The target is PilH, the twitching motility two-component system response regulator from Pseudomonadota; the sequence may be one domain of it.

Target: MSKKILVVDDDPVQQQHISNLLSSVDAELILAANGQQGVTKALEELPDLILMDVVMPEVDGFAACRQITSMAETRNIPVVIVSSKNQEADKVWAQLQGAKAMIAKPFADQELLARVNEFL

Starting binder: SRREEVREIMEGLAEQVEKFIKWARENGMDKSEAFREFEELFNELKRKIRNGDFSWEDFYRINREFRRLVEEIFQ

Backbone model:
């Protein structure tokens, strides 16, 4: 059966862009508009891959990533951070929260697709 | 239980903050007032974990303060 990818981003333009890129990937897309929705849908849907934006109100992407990678039900789901926050400290923090990789925004279409194919 | 799961998450978080602080010191990023304030927050968090006086808000707070720290150091 096809894989499931959860895309967590509070910017609808960015969500649409990622959705269009992923239309070439044989996967079902699950969309979440904030970090809390991201955590909830990770538990409900058990996706095969999560793409996680960082800058979101309340529960940011680092916090959502940590929660997902710490819970027994979801800790094995690969999380890829997609972020304009790309300082060396941000990369260290992402790794410490359990992310498998980080993609800097803005990204080339092929960079996103390569990471998706790597972890899907 | 949910309480045990939260405690484990908070203990894991404390371990990761320790690793981040070590990394920051090794890279010379530990000299600012912002870093000292972050360390004080972390000490408060450790006391809350030890005393069992923690919640999801503590978890979210440390992540927000991490982002504030990075913005102040790396602007």
């Amino acid at each position: 059966m096809s894989k499931k990818i959860l895309v967590v981003d509070d910017d609808p333009v960015q969500q649409q862009h990622i959705s269009n890129l992923l239309s070439s990937v044989d996967a079902e897309l699950i969309l979440a508009a904030n970090g809390q929705q991201g955590v909830t849908k990770a538990l409900e849907e058990l996706p095969d891959l999560i793409l996680m934006d960082v800058v979101m109100p309340e529960v940011d992407g680092f916090a959502a990533c940590r929660q997902i990678t710490s819970m027994a039900e979801t800790r094995n789901i690969p999380v890829v951070i997609v972020s304009s926050k790309n300082q060396e400290a941000d990369k260290v923090w992402a790794q410490l929260q359990g992310a498998k990789a980080m993609i800097a925004k803005p990204f080339a279409d092929q960079e996103l697709l390569a990471r998706v194919n790597e972890f899907l | 239980s949910r309480r045990e799961e939260v405690r484990e998450i908070m203990e894991g978080l404390a371990e990761q903050v320790e690793k981040f602080i070590k990394w920051a010191r090794e890279n010379g990023m530990d000299k600012s007032e912002a870093f000292r304030e972050f360390e004080e927050l972390f000490n408060e968090l450790k006391r809350k974990i030890r005393n069992g006086d923690f919640s999801w808000e503590d978890f979210y707070r440390i992540n927000r303060e991490f982002r504030r720290l990075v913005e102040e150091i790396f602007q």

Structures and outcomes alike are computed: each result is a predicted change in binding, not a measured one.

## F59I with Y60H

What happens when two neighbouring aromatics on the binder's helix 3 are swapped together, F59I and Y60H? In the starting design, our first reference, F59 lies against the target's A63, R66 and Q67, while Y60 covers V59 and A63.

The mutant comes out far behind in the prediction, and the reference stays. The model no longer settles on a placement for the binder, so there are no new contacts to read. Both swaps give up aromatic bulk, a likely reason, but the pair can't be split.

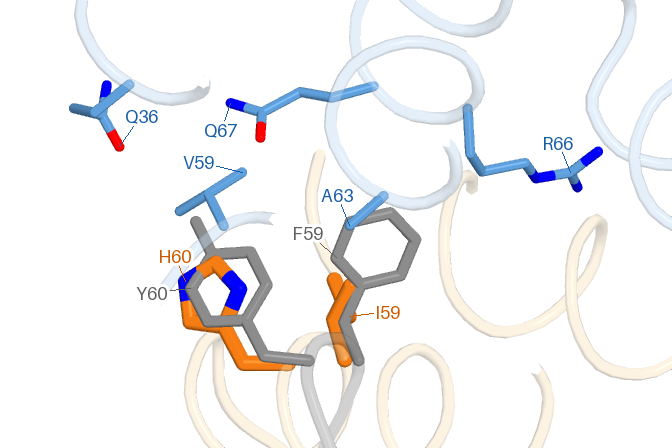
F59I and Y60H laid onto the reference pose, near the target's V59, A63, R66 and Q67; the old side chains are gray, the new ones orange and the target blue. Throughout, dashed lines are the polar contacts of just the one model drawn; the description keeps to bonds found in a majority of the models.

## Q16K with F20L

Now move to helix 1. How does the target take Q16K and F20L together? Q16 sits on the target's L96, and F20 on its W93.

Computed binding goes down sharply, so the reference is unchanged. Again no dependable placement emerges. A charge has arrived beside oily L96 and a ring has gone from beside W93; either could be to blame.

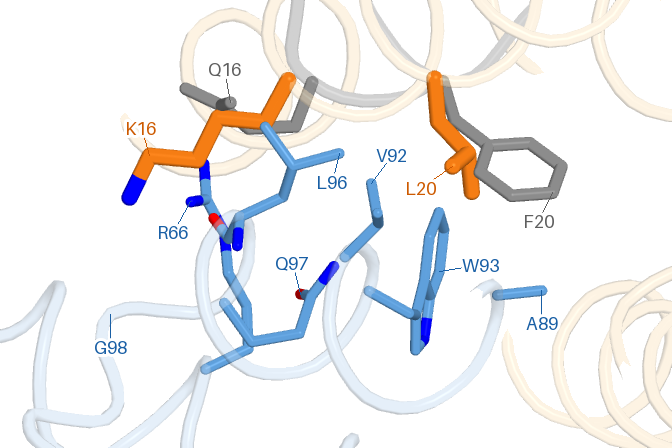
Q16K and F20L laid onto the reference pose, near the target's W93, L96 and Q97.

## L13A with F74L

Can two oily side chains be trimmed at once, L13A on helix 1 and F74L near the end of helix 3? L13 comes only loosely near R66 and Q97 of the target; F74 rests on Q87 and A89.

This mutant falls behind in the prediction, and the reference holds. Its placement is uncertain too. Less oily surface is a reasonable suspicion, though which swap matters more is unknown.

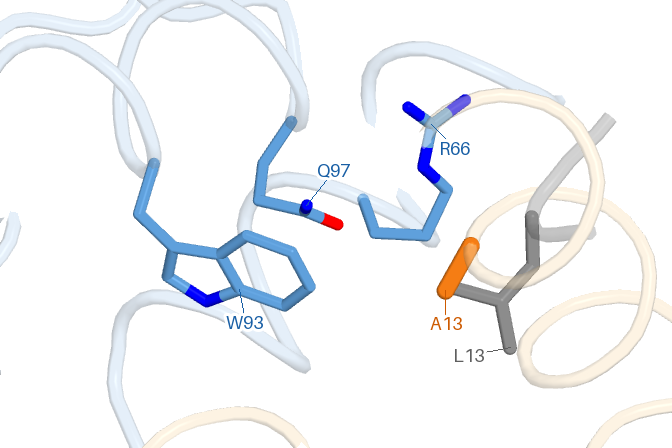
L13A, with the target's R66, W93 and Q97.

## F59Y

What does a single hydroxyl do? F59Y keeps the ring that lies against A63, R66 and Q67 and adds a polar tip.

Computed binding stays level, and the reference is kept. The binder shifts its pose: Y59 hydrogen-bonds to the backbone of F62 and A63 and to W93 and Q97. N63 and F66 gain contacts, but V17 and F20 leave W93, and G12 loses its backbone hydrogen bond to R66. Perhaps the gains and losses roughly cancel.

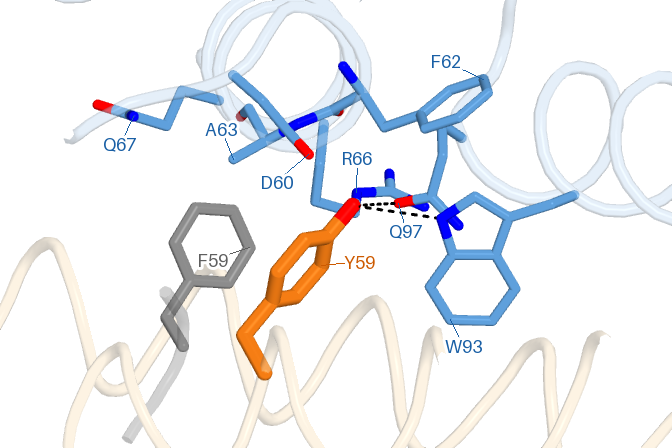
F59Y, with the target's F62, A63, W93 and Q97.

## F42H

Does a residue that doesn't touch the target matter? F42, on helix 2, has no steady contact with it, and the swap is F42H.

The mutant comes out ahead in the prediction and becomes the new reference. H42 touches nothing on the target either. Elsewhere, I9 moves from S70 to R66 and Q67, F20 trades W93 for V92, and G12 loses its backbone hydrogen bond to R66. These contacts don't explain the gain.

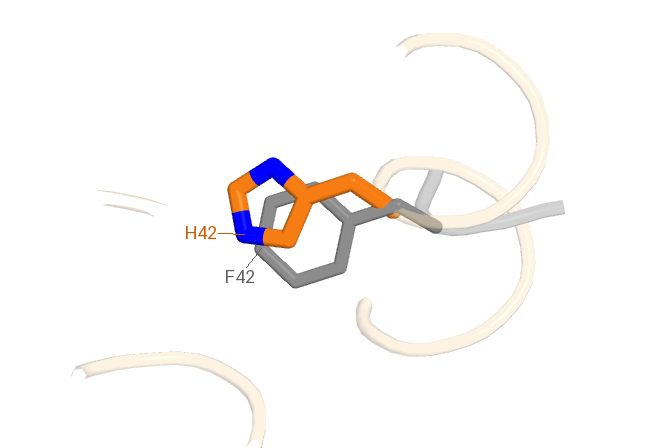
F42H, with no target residue close enough to be drawn.

## F38Y

What about another helix 2 aromatic, F38, which only brushes the target's W93? The swap is F38Y, one added hydroxyl.

Computed binding goes down, and the reference, now carrying H42, stays. Y38 brushes W93 just as F38 did, so the contacts offer no explanation.

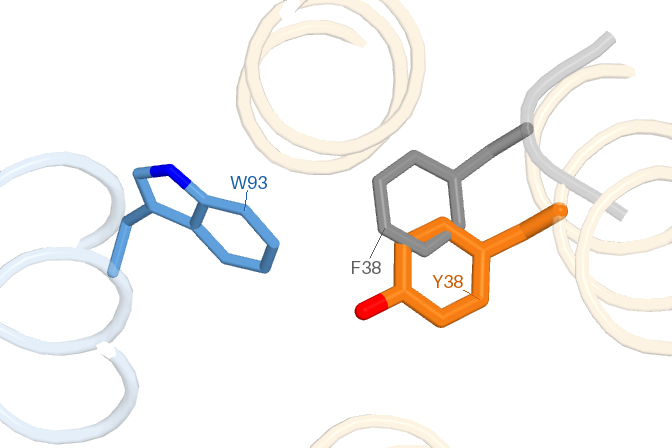
F38Y, with the target's W93.

## N63H

Back to helix 3, where N63 lies within loose reach of the target's F62, A63, W93 and Q97. What would a ring that is also polar do there, in N63H?

It comes out far ahead in the prediction, and H63 is carried forward. The histidine now sits firmly against F62, A63, R66, W93 and Q97, and hydrogen-bonds to Q97. I9 regains S70, while F59 loses A63. The likely reason is that histidine offers both an aromatic face for the oily neighbours and a polar group for Q97.

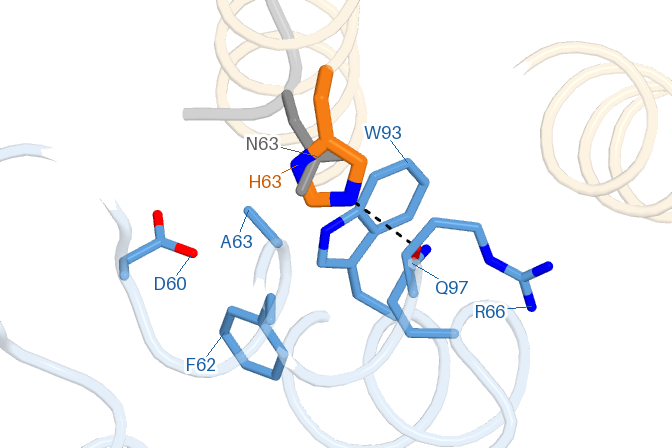
N63H, with the target's F62, A63, R66, W93 and Q97.

## R67Y

Which suits a mixed patch better, a charge or a polar ring? R67 lies on the target's F62 and W93 and forms a salt bridge with D90, but its positive charge is also close to that of K85. The swap is R67Y.

Computed binding goes up, and Y67 joins the reference. The tyrosine touches F62, K85, D90 and W93 and keeps a polar link, a hydrogen bond to D90. The binder's E71 now forms a salt bridge with K85. Losing the like charge near K85 probably helps.

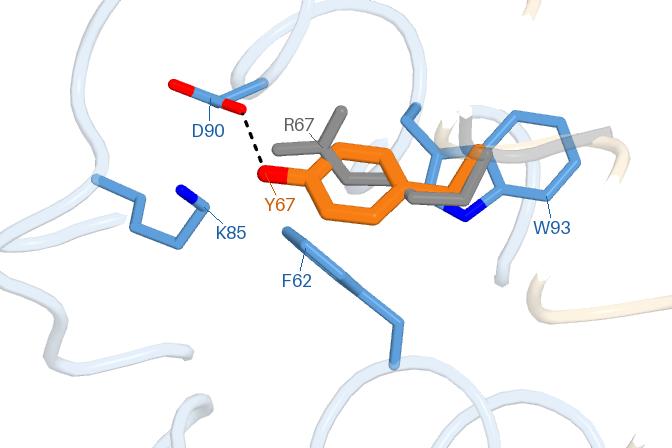
R67Y, with the target's F62, K85, D90 and W93.

## L13F

Is there room for a ring at position 13? In the current reference, L13 lies against the target's R66 and W93, and the swap is L13F.

The mutant ends up behind in the prediction, so L13 stays. F13 meets the same two residues, yet I9 leaves S70, V17 leaves W93 and F59 leaves Q67. R64 gains a hydrogen bond to the backbone of E58. The bulkier side chain may be disturbing its neighbours.

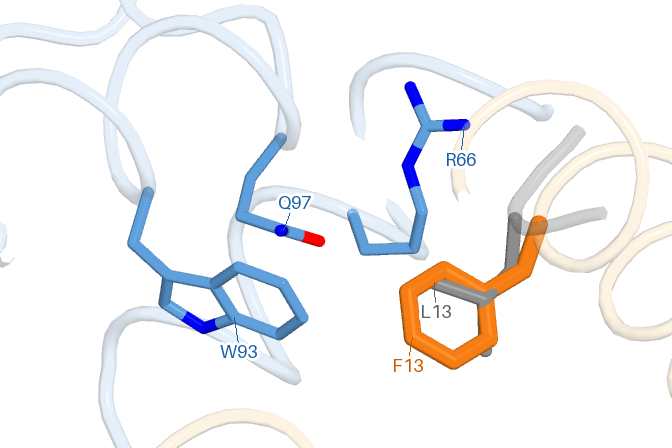
L13F, with the target's R66, W93 and Q97.

## Y67I

How much does the tyrosine at 67 depend on being polar and aromatic? Y67I replaces a side chain that touches F62, K85, D90 and W93, and hydrogen-bonds to D90, with a purely oily one.

Computed binding drops by a large margin, and Y67 remains in the reference. I67 keeps F62 and W93 but loses K85 and D90, and L13 loses R66; F38 gains W93. An oily side chain may sit poorly near the charged pair, though the contacts can't settle whether that explains so large a fall.

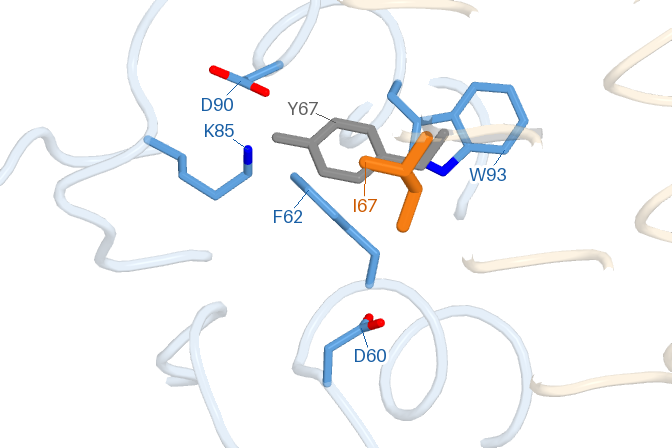
Y67I, with the target's F62, K85, D90 and W93.

## L13Y

Would a ring with a polar tip fare differently at 13? L13Y again replaces the leucine lying against R66 and W93.

It comes out far behind in the prediction, and the reference is untouched. Y13 still meets R66 and W93, I9 gains R66, and H63 gains a hydrogen bond to D60. But H63 and V17 both lose W93, and F59 loses Q67. As with phenylalanine, size is the likely problem.

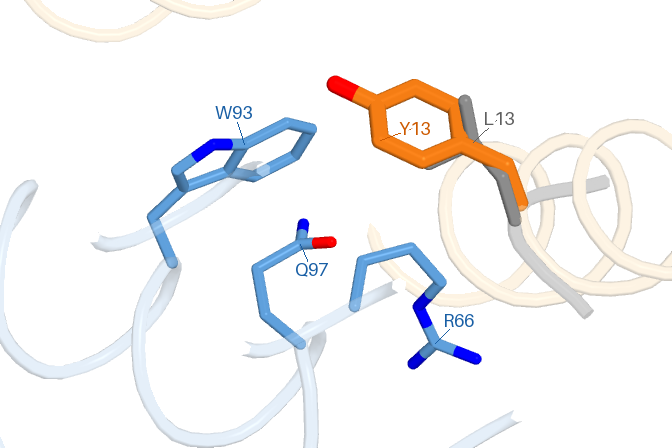
L13Y, with the target's R66, W93 and Q97.

## F59Y in the newer reference

Does a swap mean the same thing once its surroundings have changed? F59Y is tried again, now beside H63 and Y67, with F59 lying on A63, R66 and Q67.

This time computed binding goes down, and F59 is kept. Y59 hydrogen-bonds to the backbone of A63 and stays on A63 and R66, but loses Q67. K19, F20 and W23 gain contacts, while I9, Y60 and Y67 each lose one. The extra polar group seemingly doesn't repay what is disturbed.

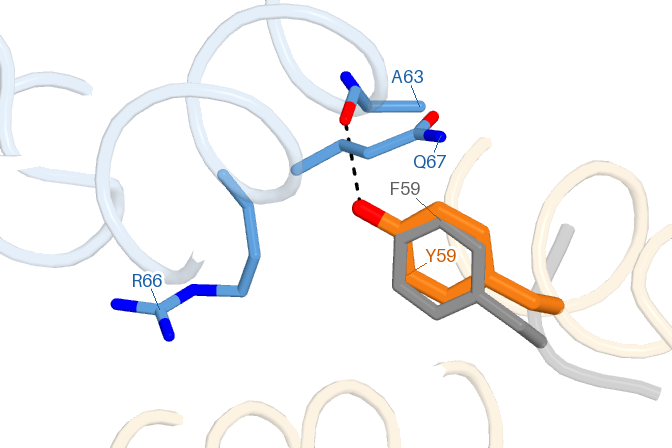
F59Y in the newer reference, with the target's A63, R66 and Q67.

## Y67G

What if the side chain at 67 is removed altogether? Y67G takes away everything that touches F62, K85, D90 and W93, including the hydrogen bond to D90.

The prediction puts the mutant about even with the reference, which stays as it is. G67 only grazes W93, and L13 and V17 both lose that residue. So many lost contacts would suggest a fall, and the contacts don't explain why none appears.

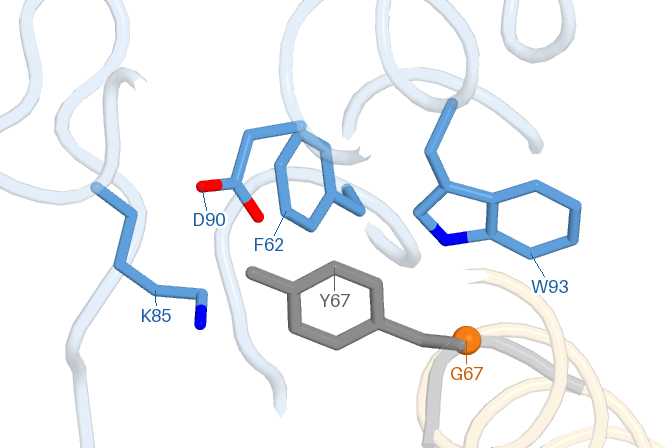
Y67G, with the target's F62, K85, D90 and W93.

## F66L with V70L

Can leucine serve at two helix 3 positions at once? F66 lies on the target's W93, and V70 on A89 and W93. The swaps are F66L and V70L.

Together they come out ahead in the prediction, and both enter the reference. L66 keeps W93; L70 keeps A89 and W93 and adds V92. L13 and V17 lose W93, and Y60 loses Q67. Leucine's extra length over valine probably helps at 70, but the two swaps aren't separated.

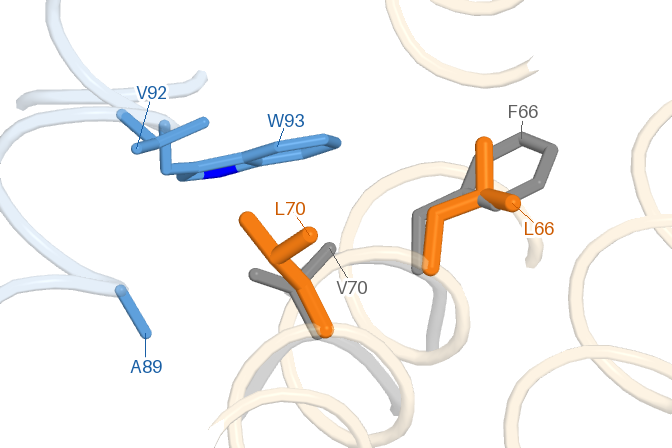
F66L and V70L, with the target's A89, V92 and W93.

## R64N

What is R64 worth? This helix 3 arginine has no steady contact with the target, and R64N replaces its charge with a smaller polar group.

Computed binding barely moves, and the reference keeps R64. N64 comes only loosely near D60. With so little contact before or after, a level result is unsurprising.

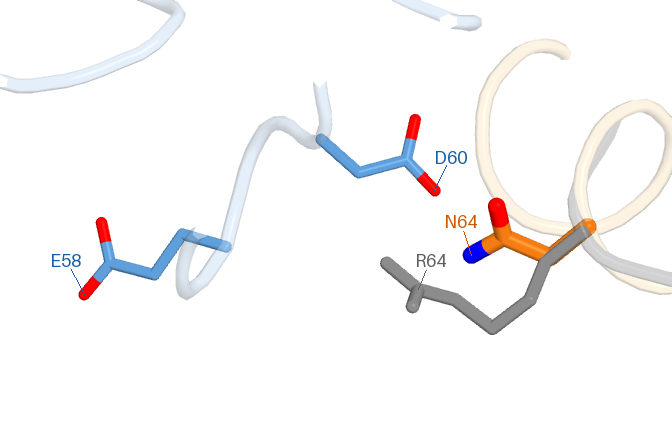
R64N, with the target's E58 and D60.

## Q16M with L70T

How do an oilier residue on helix 1 and a more polar one on helix 3 combine? The swaps are Q16M, where Q16 lies on L96, and L70T, where L70 covers A89, V92 and W93.

The pair lands far behind in the prediction, leaving the reference in place. M16 still lies on L96, but T70 keeps only W93. I9 gains R66 and Y60 gains Q67; L13 loses R66 and Y67 loses K85. Threonine's smaller, more polar side chain is the likelier culprit, though nothing here isolates it.

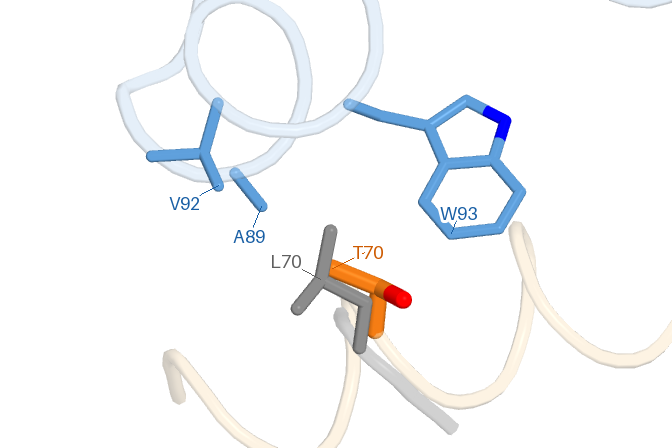
L70T, with the target's A89, V92 and W93.

## F20I

Does position 20 need a ring, or just something oily? F20 rests on the target's V92 and L96, and the swap is F20I.

Computed binding goes down, so F20 stays. I20 holds L96 and trades V92 for W93. I9 gains R66 but loses M71, Y60 gains Q67, and L13 and H63 both lose R66. The smaller side chain, without a ring, probably fills this spot less well.

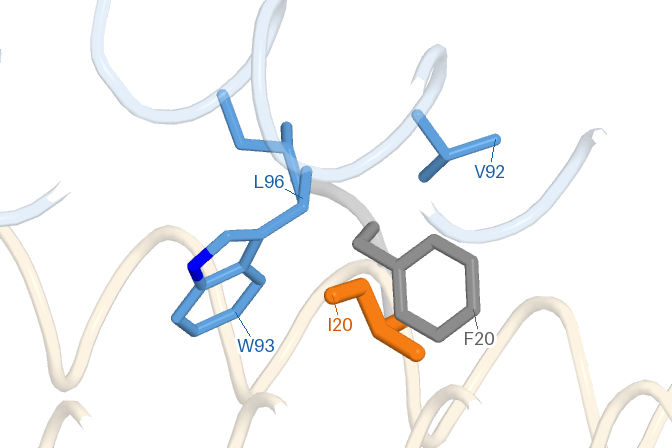
F20I, with the target's V92, W93 and L96.

## I9T

Finally, how oily must position 9 be? I9 lies against the target's Q67, S70 and M71, and I9T makes it smaller and more polar.

The prediction shows no real difference, and I9 is retained. T9 touches R66 and Q67 instead, while F59 loses Q67 and H63 loses R66. A small polar side chain may simply be acceptable beside these largely polar neighbours.

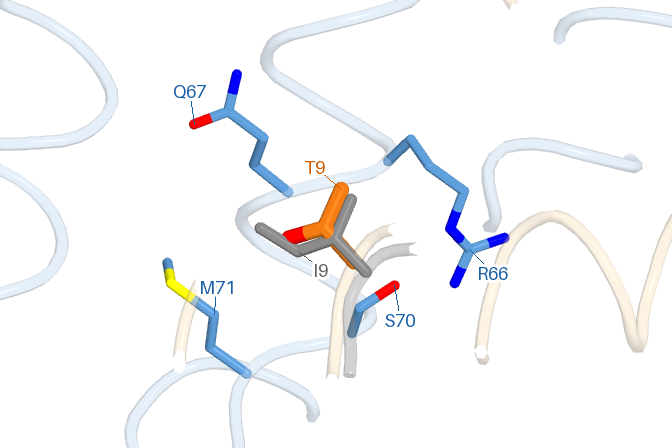
I9T, with the target's R66, Q67, S70 and M71.

## Where the design ends up

Which design is best overall? It is the last reference: the start plus F42H, N63H, R67Y, F66L and V70L. It comes out far ahead of the start in the prediction.

Final binder: SRREEVREIMEGLAEQVEKFIKWARENGMDKSEAFREFEELHNELKRKIRNGDFSWEDFYRIHRELYRLLEEIFQ

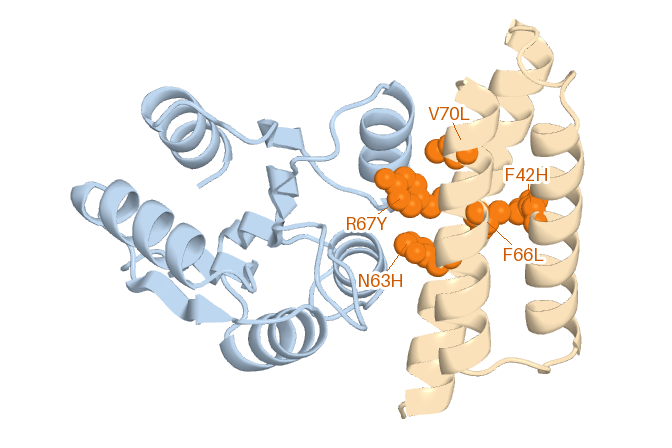
The whole final complex, with the target pale blue, the binder pale orange and the side chains that differ from the start as orange spheres.

## What this target wants from a binder

The predictions favor a binder that surrounds the target's W93 with oily and aromatic side chains and meets the polar residues at its edges.

- On helix 3, they favor histidine at 63, against W93 and Q97, and phenylalanine at 59; tyrosine there is level at first and worse later.
- Leucines at 66 and 70 do well as a pair.On helix 1, they favor leucine at 13, where larger rings fall behind, and phenylalanine at 20, where isoleucine does too. Position 67 is less clear: tyrosine beats arginine and isoleucine, yet glycine matches it. Positions 9 and 64 tolerate the one change each was given.

What should be avoided? The predictions speak against bulk at 13 and a purely oily isoleucine at 67. They also warn against losing aromatics at 59 and 60 together, adding a charge at 16 while shrinking 20, and putting threonine at 70 alongside methionine at 16, though those pairs leave the blame shared. Helix 2 deserves care as well: F42H helps and F38Y hurts, and the contacts explain neither.